# Mutating a nanobody against MsrA

The target is bacterial peptide methionine sulfoxide reductase MsrA: MAIKQAVLAGGCFWGMEELFRKEPGVLDTEVGYTGGRNENPTYENHPGHAEALRISYDDTVTSYGRLLDFFFRIHDPTTINRQGNDVGSSYRSAIFYADDEQKQVADRLIEVTNAAKLYKKPVVTTLEPLRDFYPAEDYHQDYLQKHPGGYTCHYVRRAEPLLPGS

The starting nanobody, numbered sequentially rather than by an antibody scheme: ELQLVESGGGLVQAGGSLTVSCAASGFTISSYQMGWSRQAPGKERELVAGILRSGITLYADTVKGRFTISRDNAKNTLYLQMNSLKPEDTAMYYCARGFYLLSTGVRAYYWGQGTQVTVSG

Computed backbone of the complex, before any changes:
């Protein structure tokens, strides 16, 4: 099966979704909550969960490593429990790995990002096992498509890939 | 209130066809990644078919060419058309919202109650 999935948290999921939907090989995006405590999280009540993006991608066009490369180039992975003006554990930088292969690739991308010296501080992105993913409310899906002038703190910080040939 | 209600299961002869459906309420079906899973007695639940928000479909290798997932956005209903049924397709079939794949199987936050499909002969 050529379709794979990744679950990533890099701050407010509106901006994350808008940038990832444009990437080659990304077939679908879905915003939601994961990594926390309650079973029916909402925007107003999701203790311990991160705002996260589930990405469905064509692994003949892109790869998990290429998506993580982009992930590290669109958000600040050096701040604990915040992304820009969004403060709280909801906005932590996190990679929710589904298996050992994803965990190993994530470890590599963290090392590569640190070695590239794109940021003045070390990467603090957490590696968390993916358990359940809870889709966010309908109004959060495709938010910046519905509201083009809406809030985002995400932008491409570096055009060139971190990995050679990625 | 979020609900997923499966229907259309039943007994069918090997080689026959059956359509199961899943009526969704409390959310817009086209806004989410939707899927069908099945669980046979003593087996793990497995993803059979999925449909992405974009409309792109995916299938387990065991059902490719025989099963078709579709959705009717006006009726807010998900379908699974099953053709050329085999006894090994006998299982409880569950509708899922927001499925994702793990090495240990399929997960979802919301599962329906299921509809039984039994293939004899």
């Amino acid at each position: 099966m050529a379709i794979k999935q990744a679950v990533l948290a890099g701050g407010c999921f509106w901006g994350m979704e808008e940038l990832f939907r444009k990437e080659p090989g990304v077939l679908d995006t879905e915003v939601g909550y994961t990594g926390g405590r309650n079973e029916n999280p909402t925007y107003e009540n999701h203790p311990g969960h991160a705002e996260a993006l589930r990405i469905s991608y064509d692994d003949t066009v892109t790869s998990y490593g290429r998506l993580l490369d982009f992930f590290f180039r669109i958000h600040d992975p050096t701040t604990i429990n915040r992304q820009g003006n969004d403060v709280g554990s909801s906005y932590r930088s996190a990679i929710f790995y589904a298996d050992d292969e994803q965990k190993q690739v994530a470890d590599r991308l963290i090392e590569v990002t640190n070695a590239a010296k794109l940021y003045k501080k070390p990467v603090v992105t957490t590696l968390e096992p993916l358990r359940d993913f809870y889709p966010a409310e309908d109004y959060h899906q495709d938010y910046l498509q519905k509201h083009p002038g809406g809030y985002t703190c995400h932008y491409v910080r570096r055009a060139e890939p971190l990995l050679p040939g990625s | 209130e979020l609900q997923l209600v499966e229907s259309g299961g039943g007994l069918v002869q090997a080689g026959g066809s059956l359509t199961v459906s899943c009526a969704a309420s409390g959310f817009t079906i086209s806004s989410y990644q939707m899927g069908w899973s099945r669980q046979a007695p003593g087996k793990e639940r497995e993803l059979v078919a999925g449909i992405l928000r974009s409309g792109i479909t995916l299938y387990a290798d065991t059902v490719k060419g025989r099963f078709t997932i579709s959705r009717d956005n006006a009726k807010n209903t998900l379908y699974l058309q099953m053709n050329s049924l085999k006894p090994e397709d006998t299982a409880m079939y569950y509708c899922a919202r927001g499925f994702y794949l793990l090495s240990t199987g399929v997960r979802a936050y919301y599962w329906g109650q299921g509809t039984q499909v039994t293939v004899s002969g």

All structures and mutation effects here come from computational prediction, not measurement.

## 1. Ile56→Ala/Phe99→Asn/Tyr100→Leu

Would this mutant bind better or worse than the starting design, our first template?

Prediction: Worse. In the template, Ile56 in CDR2 rests against target Leu27. In CDR3, the Phe99 backbone hydrogen-bonds to target Arg54, while Tyr100 lies against target Leu130 and bonds to the backbone of target Arg131. Smaller side chains may weaken this packing, but the mutant cannot be placed reliably enough to tell.

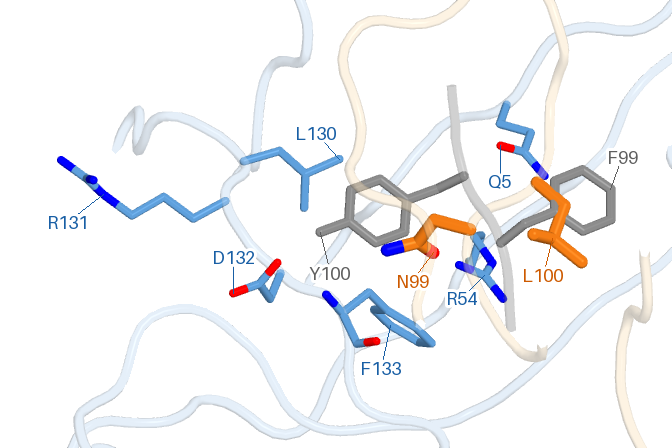
Tyr100→Leu and Phe99→Asn laid onto the template's pose near target Arg54, Leu130 and Arg131, with old side chains gray, new ones orange and target residues blue. Only one of the repeated predictions is pictured each time, with dashes for its possible hydrogen bonds; the text goes by what most predictions agree on, which may be fewer bonds.

## 2. Leu52→Lys/Gly98→Glu/Phe99→Trp

Suppose only mutants that improve binding are worth making. Does this one qualify?

Prediction: It doesn't; computed binding falls sharply. The template's Leu52 touches target Asp28, and the backbones of Gly98 and Phe99 hydrogen-bond to target Arg54. The new charges look complementary to those partners, yet no dependable pose emerges. Added bulk or lost glycine flexibility may disturb the fit.

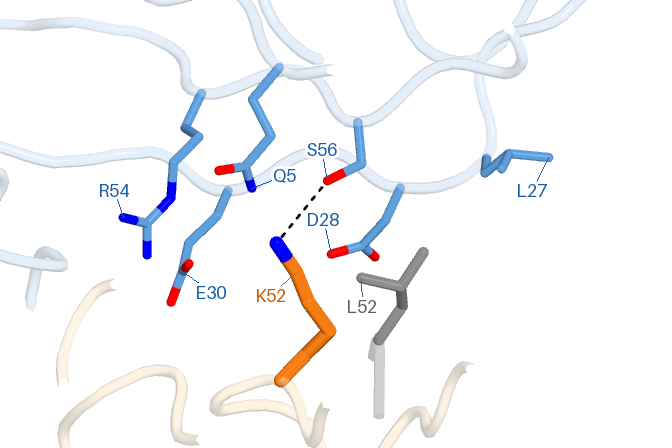
Leu52→Lys near target Leu27, Asp28 and Glu30.

## 3. Phe99→Thr

Compared with the template, has binding improved?

Prediction: No, modelled binding is on a par, and the template stays. The backbone hydrogen bond to target Arg54 disappears, and Thr99 finds no lasting partner. Neither that bond nor the aromatic ring seems essential here.

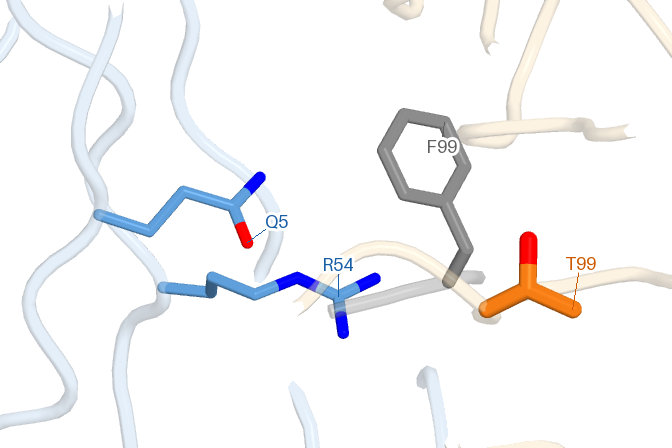
Phe99→Thr beside target Gln5 and Arg54.

## 4. Tyr32→Asp

Is this mutant going to bind worse?

Prediction: No, it is expected to bind far better, and it becomes the template. Tyr32 in CDR1 lies against target Pro135 and hydrogen-bonds to the target's Ala136 backbone and Asp138. Asp32 trades these contacts for a salt bridge with target Arg54, while binder Ser31 picks up a bond to target Asp138. The charge pairing appears to outweigh both the lost ring and repulsion from nearby target Glu30.

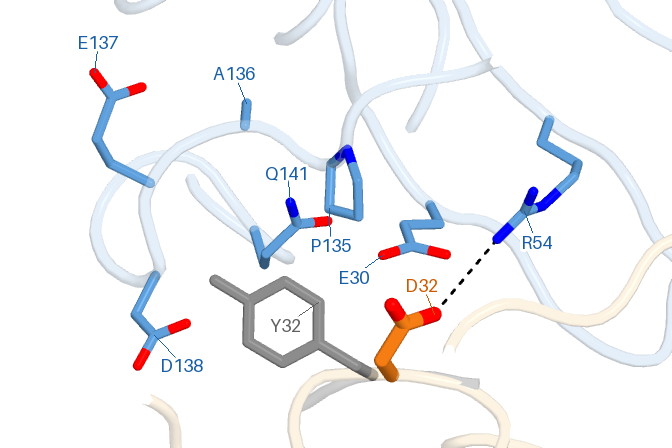
Tyr32→Asp among target Glu30, Arg54, Pro135 and Asp138.

## 5. Asp32→Glu/Arg97→Tyr/Tyr109→Asp

Would these mutations strengthen or weaken binding?

Prediction: They weaken it greatly, leaving no reliable pose. Glu32 keeps the charge that pairs with target Arg54 but is longer. In CDR3, Arg97 only grazes target Pro135, whereas Tyr109 bonds to target Asn40 and covers target Tyr134 and Pro135. Aspartate is probably a poor substitute for that ring, though any of the three mutations could contribute.

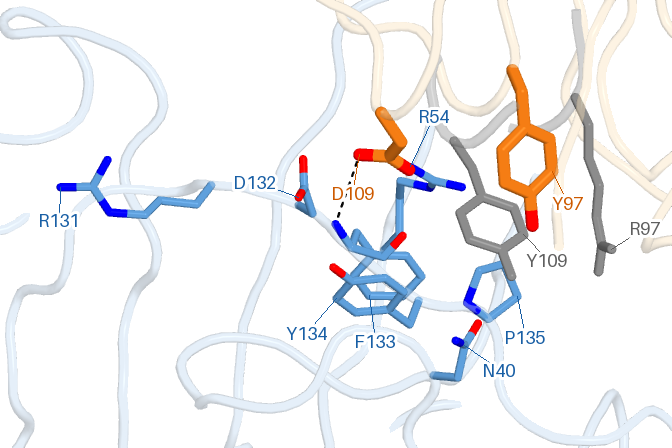
Tyr109→Asp and Arg97→Tyr near target Asn40, Tyr134 and Pro135.

## 6. Asp32→Leu/Arg53→His/Ser54→Asn

If tighter binding is the requirement, does this mutant meet it?

Prediction: It doesn't; expected binding goes down. Leu32 touches target Pro135 instead of pairing with target Arg54. In CDR2, Arg53 forms salt bridges with target Glu17, Asp28 and Asp142; the mostly neutral His53 hydrogen-bonds in this region but loses those bridges. Asn54 adds contacts with target Asp28, which apparently do not make up for the missing charge pairs.

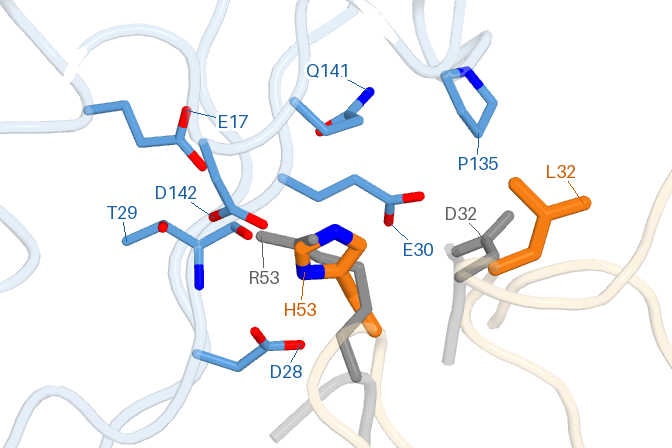
Arg53→His and Asp32→Leu with target Glu17, Asp28, Pro135 and Asp142.

## 7. Asp32→Tyr/Gln33→Thr/Tyr100→Ile

Does this combination improve on the template?

Prediction: No, computed binding declines steeply. Tyr32 returns to target Pro135, undoing the favorable mutation of mutant 4. In CDR1, the shorter Thr33 loses Gln33's hydrogen bond to target Ser56. Ile100 still contacts target Leu130 but lacks the bond that Tyr100 now makes to the target's Gln5 backbone. Binder Arg53 also loses its bridge to target Asp28. The reversal at position 32 probably explains at least part of the decline.

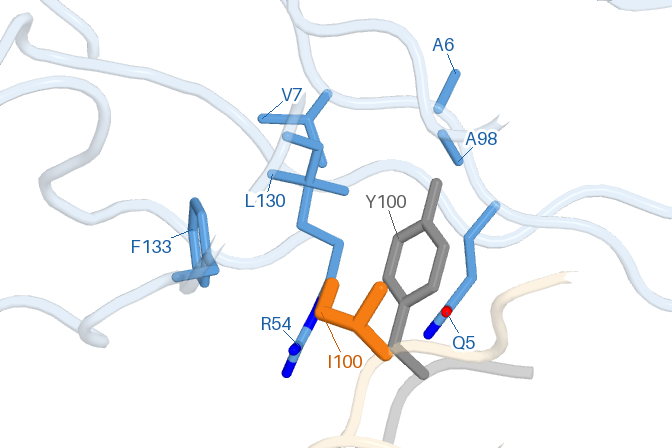
Tyr100→Ile among target Gln5, Arg54, Leu130 and Phe133.

## 8. Asp32→Asn/Arg53→Gln/Leu58→Met

Will binding suffer in this mutant?

Prediction: Yes, it is modelled as worse. Asn32 merely brushes target Glu30, and Gln53 keeps only a backbone hydrogen bond to target Asp28. Met58 in CDR2 sits against target Ile3, as leucine does. Neutral amides cannot form salt bridges, so the lost charges are the likeliest cause.

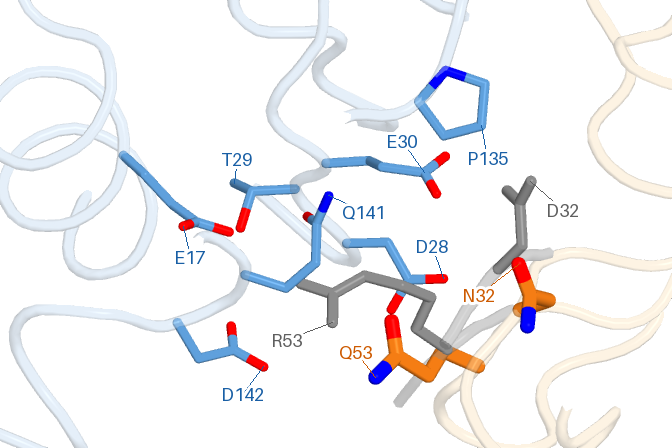
Arg53→Gln and Asp32→Asn near target Glu17, Asp28, Glu30 and Asp142.

## 9. Thr28→Asn/Leu52→Ile/Arg97→Ser

Would you expect better or worse binding than the template's?

Prediction: Far worse, with no trustworthy pose. Thr28 in CDR1 and Arg97 only skim target Asp138 and Pro135, respectively, and Leu52 leans on target Asp28. These modest contacts do not explain so large a loss; the residues may help shape the binder's loops.

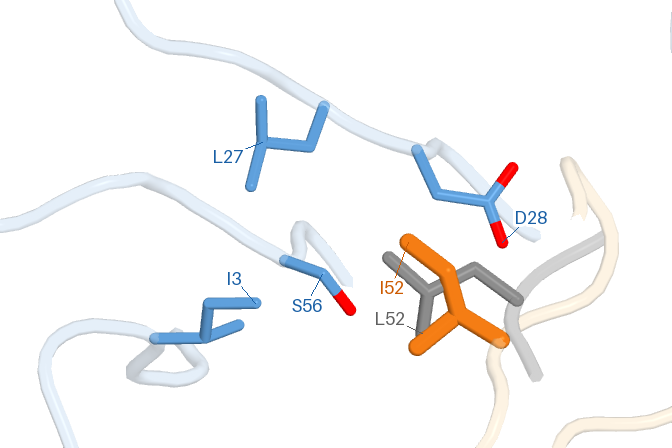
Leu52→Ile near target Leu27, Asp28 and Ser56.

## 10. Asp32→His/Gln33→Thr/Tyr100→Thr

With a budget only for improved binders, would you order this one?

Prediction: It misses the cut; computed binding drops a long way. Each new residue finds a hydrogen bond: His32 to target Glu30, Thr33 to target Asp28 and Thr100 to target Arg54. However, Asp32's salt bridge, Gln33's bond to target Ser56 and Tyr100's broad packing all disappear. The new bonds seem a poor exchange.

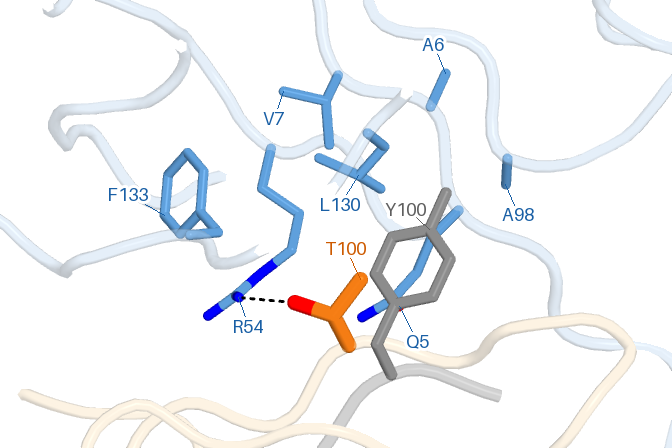
Tyr100→Thr among target Gln5, Arg54, Ala98 and Leu130.

## 11. Gln33→Thr

Does this mutation alone improve binding?

Prediction: No, modelled binding declines greatly. Gln33 hydrogen-bonds to Ser56 on a target strand, while the mutant has no convincing pose. Threonine is polar too, but shorter and branched near the backbone, so reach or shape probably matters. This mutation may also have contributed to the losses in mutants 7 and 10.

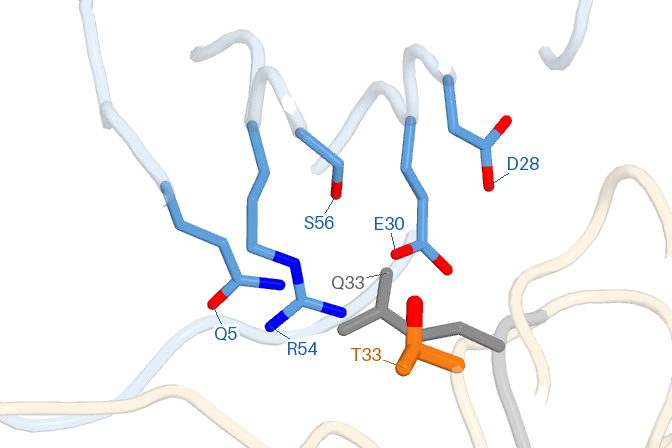
Gln33→Thr facing target Gln5, Arg54 and Ser56.

## 12. Arg53→Tyr/Gly98→Gln/Phe99→Ser

Is this mutant going to be a weaker binder?

Prediction: Yes, it is expected to be much weaker. Tyr53 lies against target Glu30 and Gln141 and bonds to target Asp138, but arginine's salt bridges are gone. Gln98, like glycine, hardly reaches target Arg54, and the backbone bond at binder position 99 moves from target Gln5 to Arg54. Lost charge is a plausible cause, although the pose also shifts, and binder Ser31 and Tyr109 lose hydrogen bonds.

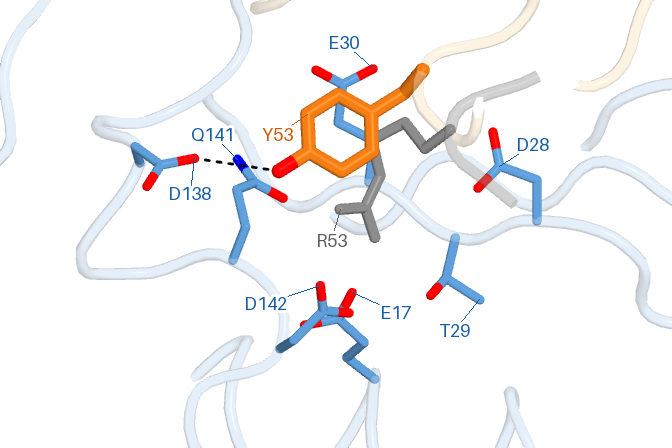
Arg53→Tyr among target Asp28, Glu30, Asp138 and Gln141.

## 13. Arg53→Asn

Would this single mutant bind better or worse than the template?

Prediction: Far worse. Asn53 touches and hydrogen-bonds to target Glu30 but gives up the bridges to target Glu17, Asp28 and Asp142. This isolates position 53 and agrees with the mutants carrying histidine, glutamine or tyrosine there: the acidic patch appears to favor a long, positive side chain.

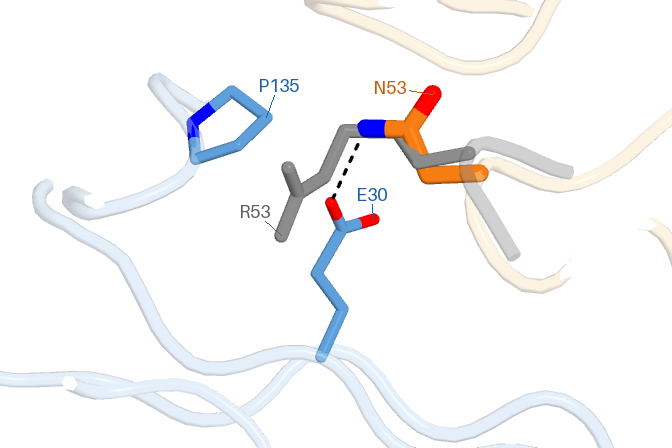
Arg53→Asn near target Glu30 and Pro135, with the old binder laid onto the new pose.

## 14. Gly98→Asp/Tyr100→Ile/Ser103→Glu

If only a gain in binding counts, does this CDR3 mutant qualify?

Prediction: It qualifies; computed binding goes up, and it becomes the template. Ser103 scarcely meets target Asp99, whereas the longer Glu103 lies along target Lys4 and hydrogen-bonds to the target's Tyr57 and Tyr64 backbone. Ile100 retains packing against target Gln5, Ala98 and Leu130. Asp98 and Glu103 sit near like charges, target Asp132 and Glu101 respectively.

The pose shifts, bringing binder Leu101 against target Ile3 and separating binder Arg53 from target Glu17. Glu103's new contacts could explain the gain, but the credit belongs to the combination.

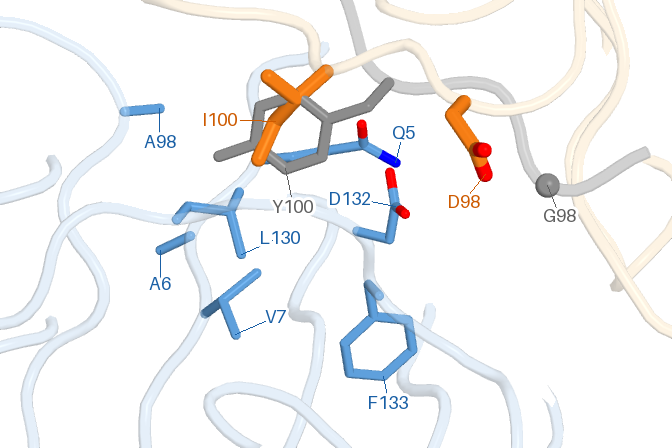
Tyr100→Ile and Gly98→Asp near target Gln5, Ala98, Leu130 and Asp132.

## 15. Thr104→Ser/Val106→Thr/Tyr109→Phe

Has binding improved over the new template?

Prediction: No, expected binding is about level, so these CDR3 mutations are not kept. Ser104 preserves the hydrogen bond to target Asp99 but loses packing against target Glu101. Binder position 106 has no consistent contact either way. Phe109 settles against target Leu130 and Arg131, which tyrosine only grazes. Small gains and losses may cancel.

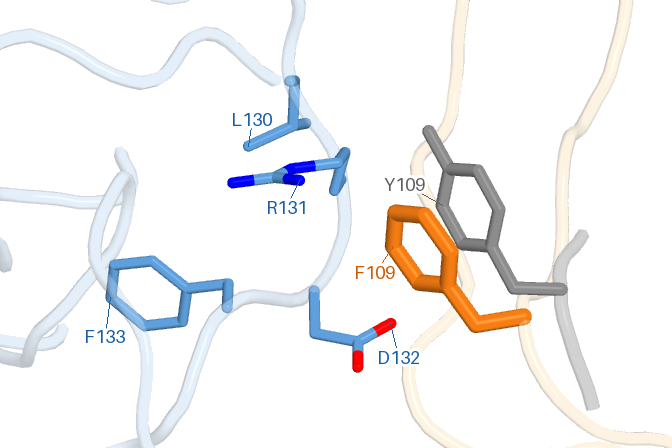
Tyr109→Phe beside target Leu130, Arg131 and Asp132.

## 16. Asp98→Gly/Ala108→Phe/Tyr109→Phe

Will this mutant bind the target worse?

Prediction: No, it is modelled to bind better, and it becomes the template. Restoring Gly98 removes a negative charge beside target Asp132, and Phe109 rests against target Leu130, Arg131 and Asp132. Binder Ile100 and Arg107 lose packing against target Ala98. Less repulsion and a closer-fitting ring may help together, although Phe109 brings no net gain in mutant 15. Phe108, like alanine, has no stable target contact, so its role is unexplained.

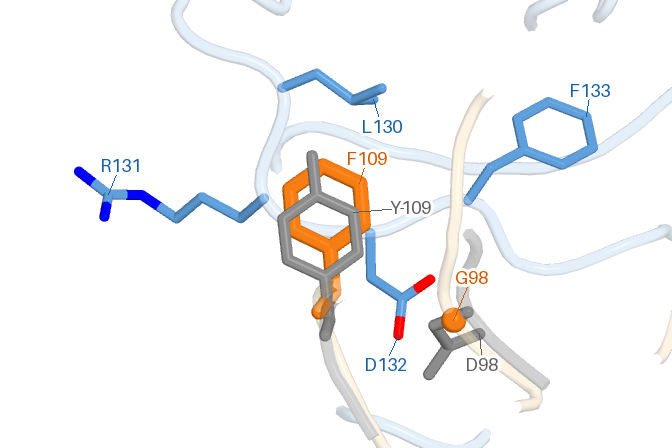
Tyr109→Phe and Asp98→Gly beside target Leu130, Arg131 and Asp132.

## What the predictions favor against MsrA

The best design overall is mutant 16: ELQLVESGGGLVQAGGSLTVSCAASGFTISSDQMGWSRQAPGKERELVAGILRSGITLYADTVKGRFTISRDNAKNTLYLQMNSLKPEDTAMYYCARGFILLETGVRFFYWGQGTQVTVSG

It carries Tyr32→Asp/Tyr100→Ile/Ser103→Glu/Ala108→Phe/Tyr109→Phe and is predicted to bind far better than the start, with a confidently modelled interface.

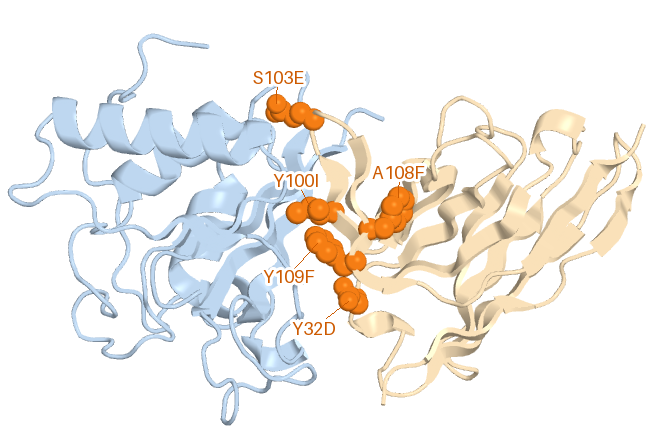
The final complex, with the target pale blue, the binder pale orange and side chains that differ from the start as orange spheres.

The predictions most clearly favor three binder residues, each tested by a single mutation. Position 32 suits a short acid, aspartate, paired with target Arg54. Position 33 favors glutamine over threonine, and in the final pose it bonds to target Gln5. Position 53 favors arginine facing the target's acidic residues, with target Asp138 as its final salt-bridge partner.

In CDR3, the evidence rests on combinations and modelled contacts. The favored loop sets hydrophobic Ile100 and Phe109 against target Leu130, pairs Arg97 with target Asp132, and joins the Leu101 backbone to that of target Gln5. Polar Glu103 and Thr104 hydrogen-bond to target Tyr57 and Asp99, respectively.

The predictions argue against neutralizing binder positions 32 or 53, shortening Gln33 and, less certainly, placing an acid at position 98. Extra hydrogen bonds alone are a poor guide, since several mutants gain them while losing salt bridges and are predicted to bind worse.